Client: The target is a transposase/invertase (TIGR01784 family) from Desulfonispora thiosulfatigenes DSM 11270: MAGEILEKLSQDEKARAIYQQRRKWYLDKVSSEKYFLSKGREEGIKEGIKEGIKEGIKEGIKEGIKEGELKGKRDIAKKLISLGIEIDKIEEATKLSRAEIEEIANE

The starting minibinder is: SIMDEIEIMFVTAIVTGDRNLIALLATIMELSVDVLINIVDLLREEIKDPKELKKVAKELWEAVKDNVKEIVERRMKRRKKKKKKNN

The two are predicted to dock like this:
Amino acid sequence: MAGEILEKLSQDEKARAIYQQRRKWYLDKVSSEKYFLSKGREEGIKEGIKEGIKEGIKEGIKEGIKEGELKGKRDIAKKLISLGIEIDKIEEATKLSRAEIEEIANE
Amino acid sequence: SIMDEIEIMFVTAIVTGDRNLIALLATIMELSVDVLINIVDLLREEIKDPKELKKVAKELWEAVKDNVKEIVERRMKRRKKKKKKNN
Repeated sequence: MAGEILEKLSQDEKARAIYQQRRKWYLDKVSSEKYFLSKGREEGIKEGIKEGIKEGIKEGIKEGIKEGELKGKRDIAKKLISLGIEIDKIEEATKLSRAEIEEIANE
Repeated sequence: SIMDEIEIMFVTAIVTGDRNLIALLATIMELSVDVLINIVDLLREEIKDPKELKKVAKELWEAVKDNVKEIVERRMKRRKKKKKKNN
């Protein structure tokens, strides 16, 4: 499967070069942002201990990330429900609770 | 556009089950890798027809693309704001 896709792309050298350049851009972008976030978080934790965690900045960042992940999960779960996939399987895959999935189903 | 490229990766990851694409997508979409793997595996188990799986993958993209766009725009906005603000 993956090998067959790669062979098709290699038959068009120009298209393959464009694809690989765009893939490299995505990988470089994601890796760079993840690295900087990790470094900034480590340094922010060290400074936060000294300052006593200014205004709950760490908590605000955590809550923002959790809120975004929950929205993504809910969007996906809603589509899975519309496809007729069993609630138990949706619960296992998305890690949403049954109550949350039933709420989404009634929207 | 960048959103078009992400859509291609999203549909491809679902159709192929490629773990490397899934891991990259999880980072982009701000989902845990385990959750995205579970979702892709669930879809591939439930939908065996490759044509139907691709159709469903595109439909799922439409359901999530606004959230993904917001994530991408948030990252780009920080950089743009630093360069253009104070006019």

Consultant: Every structure here, and every gain, loss or neutral effect, is computed rather than measured.

Client: Does binding survive I to Y at position 39 plus E to R at position 46 intact?

Consultant: No, it is predicted to weaken, and no reliable pose emerges. The binder's I39 rests against target I76 and T94, while E46 touches I85 and forms a salt bridge with K89. Tyrosine may crowd the first site and arginine may repel K89, but their effects can't be separated.

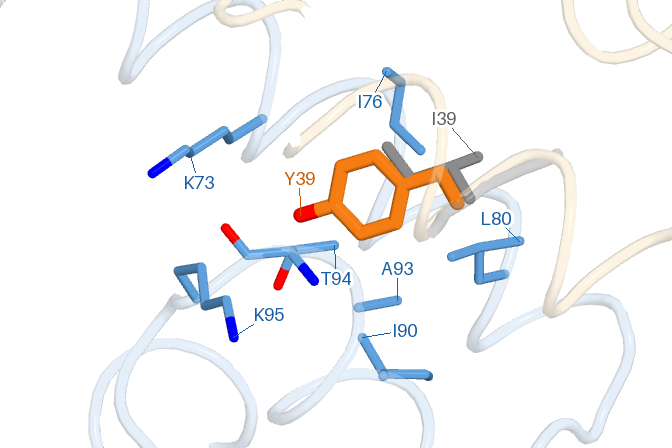
I39Y on the parent's pose near target I76 and T94, with the old side chain gray, the new orange and target residues blue. Each close-up shows one of several predicted models, with close polar atoms joined by dashes; the text counts only contacts that most of the models share.

Client: Does E to Q at position 30 compromise recognition of the target?

Consultant: No, predicted recognition is unaffected. This loop residue only grazes target E69, and glutamine also brushes I65 and G68. The pose shifts, adding contacts with target G48, I49 and I53 without clear benefit.

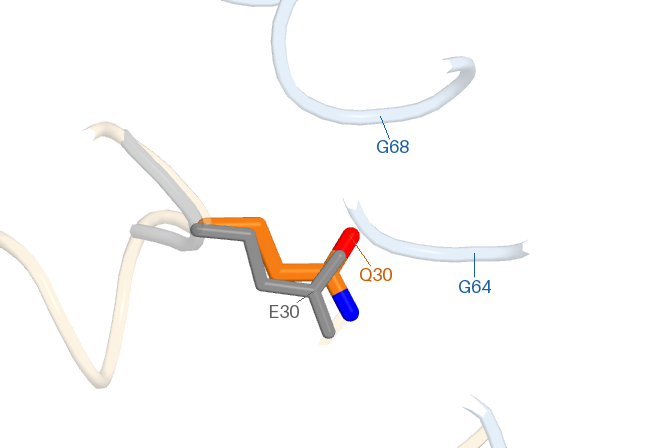
E30Q with target G64 and G68.

Client: R to K at position 75: keep or toss, binding-wise?

Consultant: Either; predicted binding is similar, so the parent stays. Neither positive side chain holds a steady target contact, though binder E59 stops nestling against target K79.

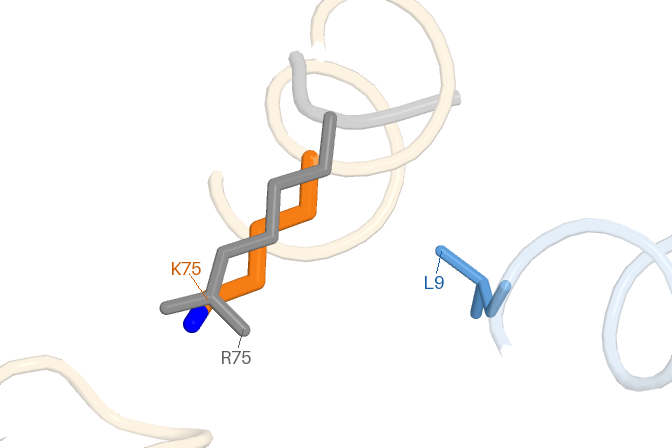
R75K with target L9.

Client: How does E to I at position 5 alter the way the binder recognises the target?

Consultant: Predicted recognition worsens, leaving the pose uncertain. E5, in the binder's first helix, has no lasting target contact, so the contacts don't explain this.

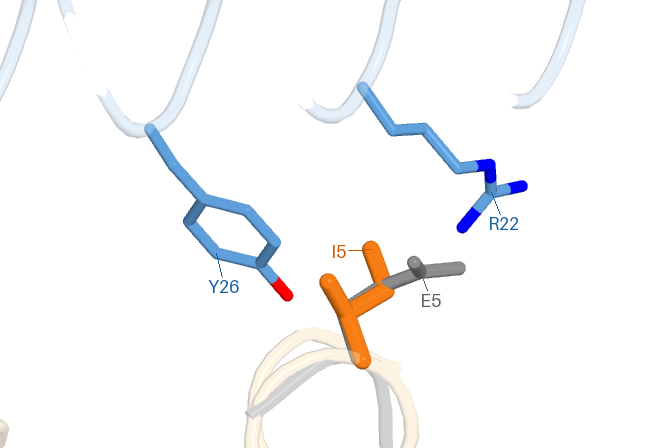
E5I on the parent's pose, with target R22 and Y26.

Client: Does the mutant with T to G at position 27 and K to I at position 51 weaken or strengthen the association?

Consultant: It strengthens it in the prediction and becomes the parent. Neither old residue has a steady contact; G27 now skims target I53 and I57, while I51 stays uninvolved. The binder shifts, its L24 meeting target I53 and its R78 pairing with target E59. Losing the threonine side chain may allow a closer approach, but neither substitution is isolated.

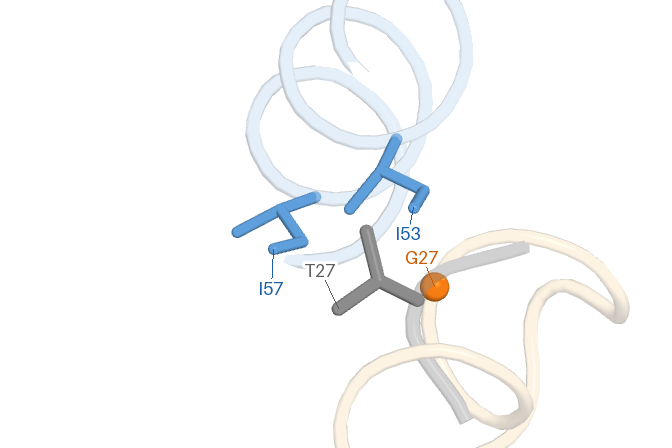
T27G with target I53 and I57.

Client: Is binding impaired by I to V at position 39?

Consultant: Not at all; predicted binding is enhanced, and this becomes the parent. Valine, in the binder's third helix, retains target I76 but releases T94, and binder E70 gains a salt bridge with target K71. A smaller hydrophobic side chain may let the helices settle better, consistent with tyrosine being too bulky.

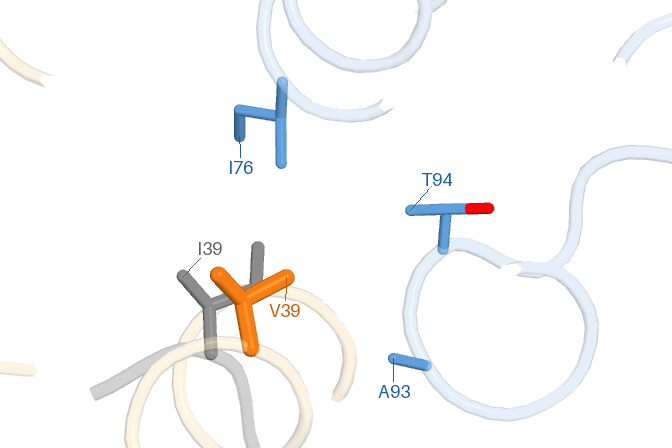
I39V with target I76, A93 and T94.

Client: Does binding survive N to L at position 67 plus K to P at position 84?

Consultant: No, predicted binding falls sharply, with no dependable pose. Both sit in the binder's fourth helix, where N67 lies against target K71 and K84 has no steady partner. Losing the polar amide or introducing helix-breaking proline could be responsible.

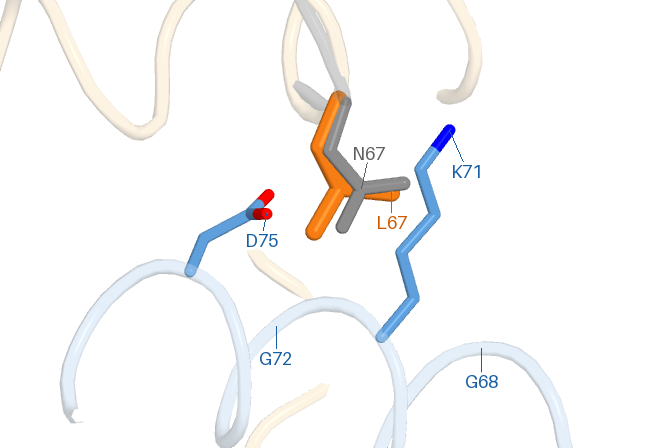
N67L on the parent's pose, with target K71 and D75.

Client: Does N to L at position 67 alone compromise recognition?

Consultant: Yes, severely, according to the prediction, and the pose is again unresolved. Leucine therefore suffices for the loss. Asparagine's polar amide probably suits the charged surroundings of target K71 better.

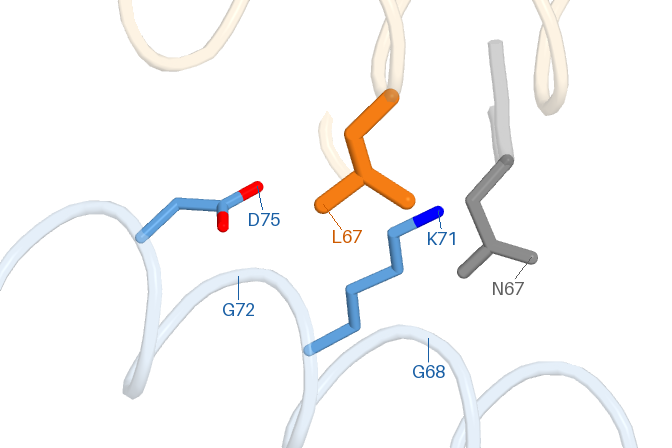
N67L with target G68, K71, G72 and D75.

Client: E to Q at position 30, on this parent: keep or toss?

Consultant: Either; computed binding hardly changes, and we retain the parent. Glutamine grazes target G68 as well as E69, while binder E70 loses its salt bridge to K71. Charge at position 30 seems unimportant.

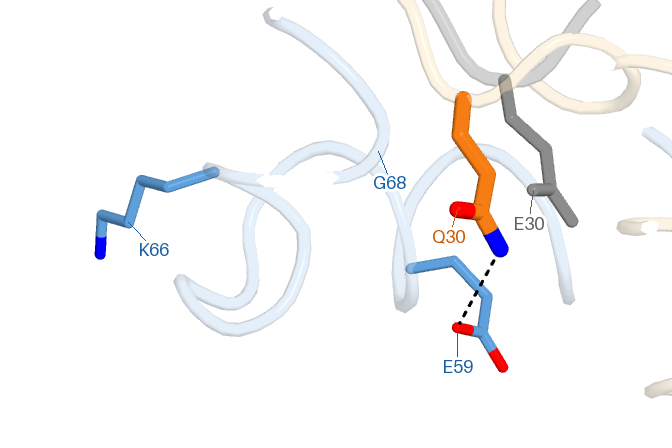
E30Q with target E59, K66 and G68.

Client: How does E to Y at both positions 30 and 46 alter recognition?

Consultant: It worsens in the model, and the binder sits differently. Y30 trades a glancing contact with target E69 for a firmer one with I65. Y46 keeps I85 and hydrogen-bonds to the L83 backbone, but loses the K89 salt bridge. That charge pair may outweigh the new contacts, though either tyrosine could be at fault.

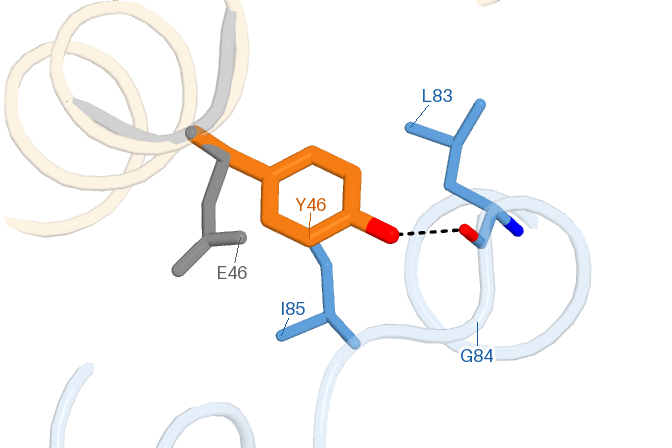
E46Y with target L83, G84 and I85.

Client: Does L to I at position 42 with R to K at position 75 weaken or strengthen the association?

Consultant: It is predicted to weaken it greatly, and no trustworthy pose remains. Binder L42 fits against target I85 and K89, whereas R75 only brushes I53 and G56. Since lysine was neutral on an earlier parent, I suspect isoleucine's branching close to the backbone, but this pair can't prove it.

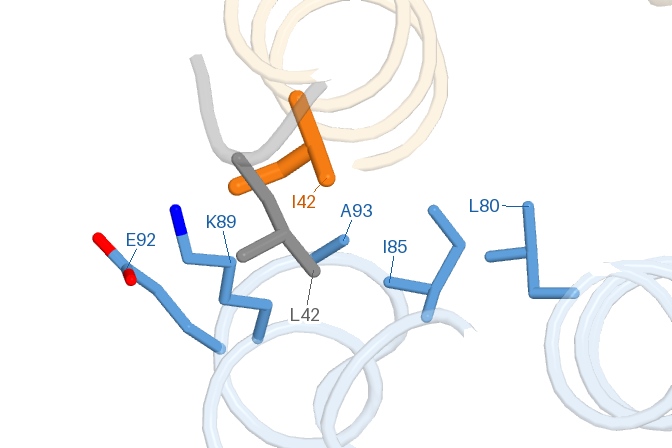
L42I with target L80, I85 and K89.

Client: Is binding impaired by L to Y at position 43 plus M to L at position 76?

Consultant: Yes, heavily in the prediction, with no convincing pose. Binder L43 makes a hydrophobic contact with target L80, while M76 has no steady one. Tyrosine may be too large there, although the second substitution could contribute.

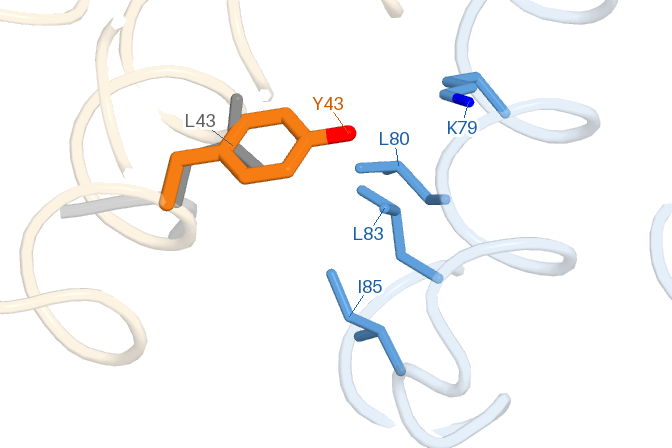
L43Y on the parent's pose, with target L80, L83 and I85.

Client: Does binding survive K to P at position 84 alone?

Consultant: Yes, it is predicted to stay intact, without replacing the parent. Neither residue engages the target, though a shift brings binder M9 against target Y19. So near the chain's end, proline probably has little helix to disrupt.

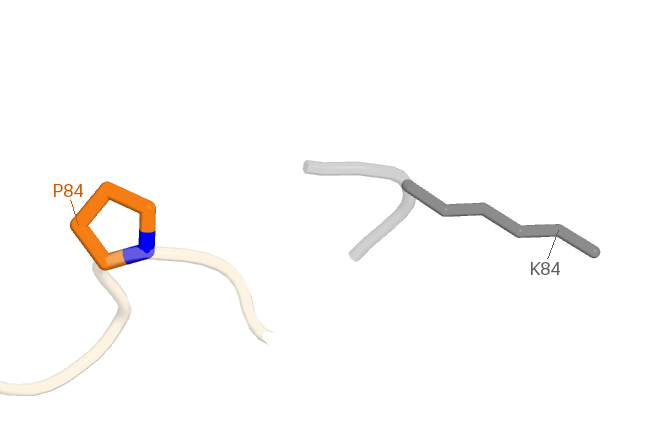
K84P, with no target residue close enough to draw.

Client: Does L to E at position 24 with K to G at position 81 compromise recognition?

Consultant: No, predicted recognition improves, and both carry forward. Position 24 gives up light contacts with target I53 and I57, and position 81 remains unengaged. Binder A63 now meets target K79, while E70 loses its salt bridge to K71. The adjusted pose may help, but the contacts credit neither substitution clearly.

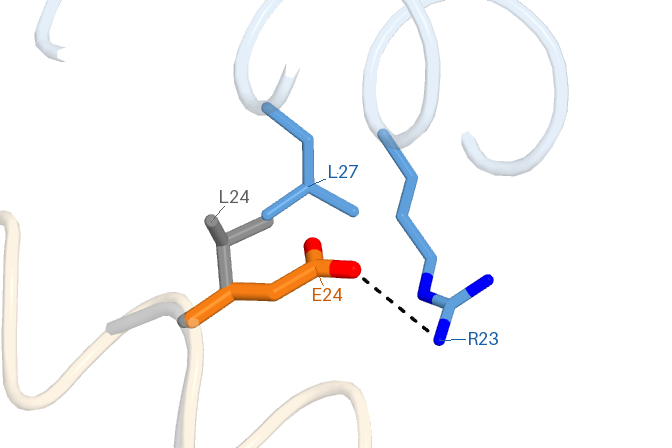
L24E with target R23 and L27.

Client: N to L at position 67, on the new parent: keep or toss?

Consultant: Toss; predicted binding is far worse, with no credible pose. Replacing the asparagine beside target K71 again suggests that this spot disfavors a greasy side chain.

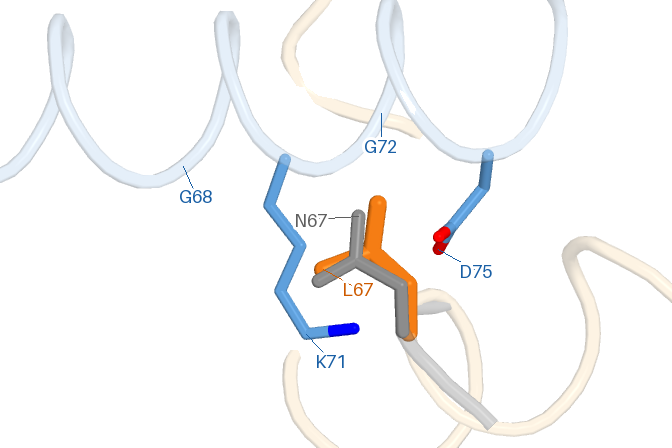
N67L with target K71, G72 and D75.

Client: How does L to Q at position 60 alter recognition?

Consultant: Modelled recognition deteriorates sharply, and the binder can't be placed reliably. From the fourth helix, L60 presses against target I76 and K79. A polar amide probably substitutes poorly against isoleucine and lysine's hydrocarbon stem.

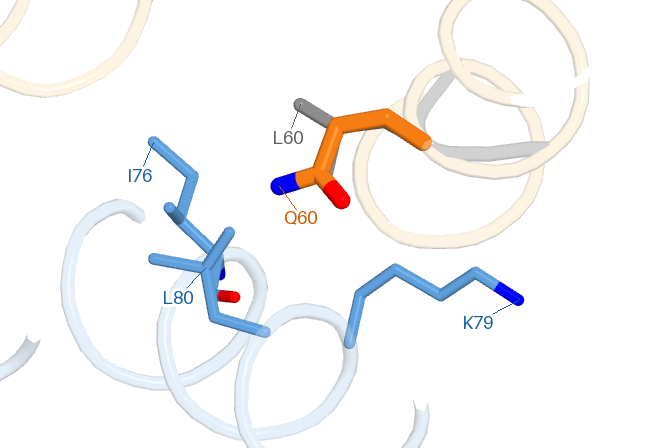
L60Q on the parent's pose, with target I76, K79 and L80.

Client: Does I to F at position 47 weaken or strengthen the association?

Consultant: It is expected to strengthen it, making this the parent. In the binder loop after the third helix, isoleucine has no steady target contact, but phenylalanine reaches L83. Its larger ring plausibly extends the hydrophobic interface.

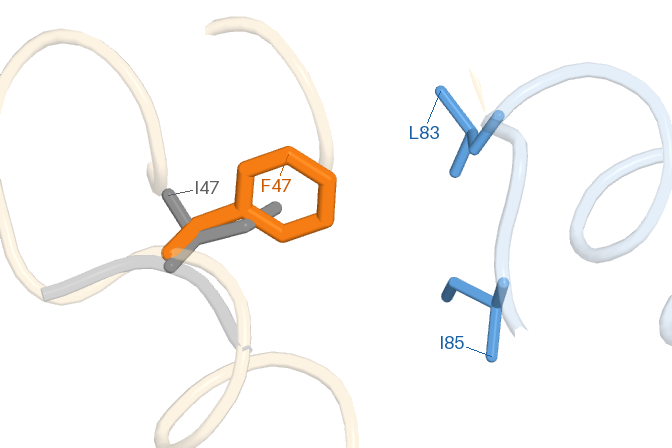
I47F with target L83 and I85.

Client: Is binding impaired by I to M at position 51 plus R to K at position 79?

Consultant: No, predicted binding is preserved, and the parent stands. These conservative changes in the fourth helix have no steady target contacts before or after.

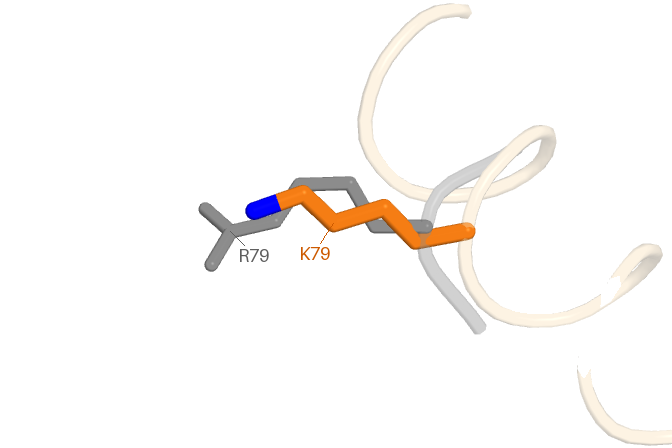
R79K, with no target residue near enough to show.

Client: Does binding survive N to S at position 38 intact?

Consultant: Yes, it is computed to be about equal, so we keep the parent. Serine touches target A93 as asparagine does, and binder V39 now touches it too. Either small polar residue seems adequate.

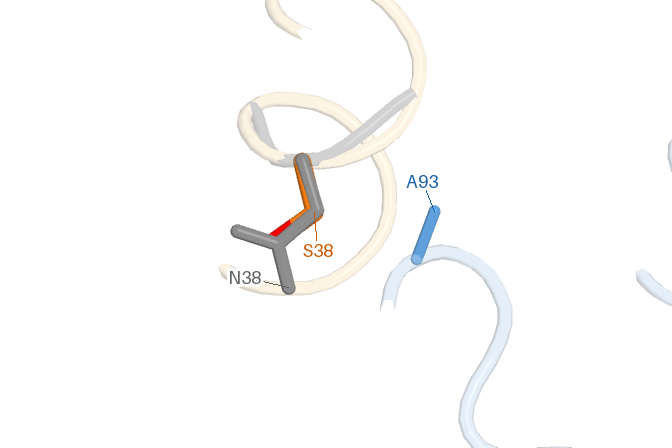
N38S with target A93.

Client: Which design is best overall?

Consultant: The parent carrying L24E, T27G, I39V, I47F, K51I and K81G, predicted to bind far better than the start: SIMDEIEIMFVTAIVTGDRNLIAELAGIMELSVDVLINVVDLLREEFKDPIELKKVAKELWEAVKDNVKEIVERRMKRRKGKKKKNN

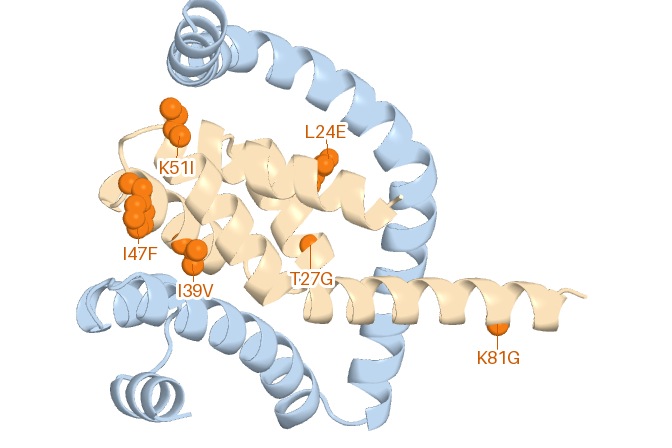
The final complex, target pale blue and binder pale orange, with side chains that differ from the start as orange spheres.

Client: What does this target want from a binder?

Consultant: The predictions favor well-fitted hydrophobic side chains on the binder's third and fourth helices: V35 against target K73, T94 and K95, compact V39 and L60 against I76, L42 against I85, and L43 against L80. V56 and the aromatic loop residue F47 cover target L83.

Around these, they favor polar partners: binder E46 pairing with target K89, E59 with K79, and N67 resting on K71. In the final model, binder E24 also forms a salt bridge with target R41, absent when that substitution first appears. Binder position 38 accepts asparagine or serine.

They argue most clearly against leucine at binder position 67 and glutamine at 60, and also against isoleucine at 5. Tyrosine at 39 or 43, isoleucine at 42 and loss of the acid at 46 look risky, though that evidence comes only from paired substitutions.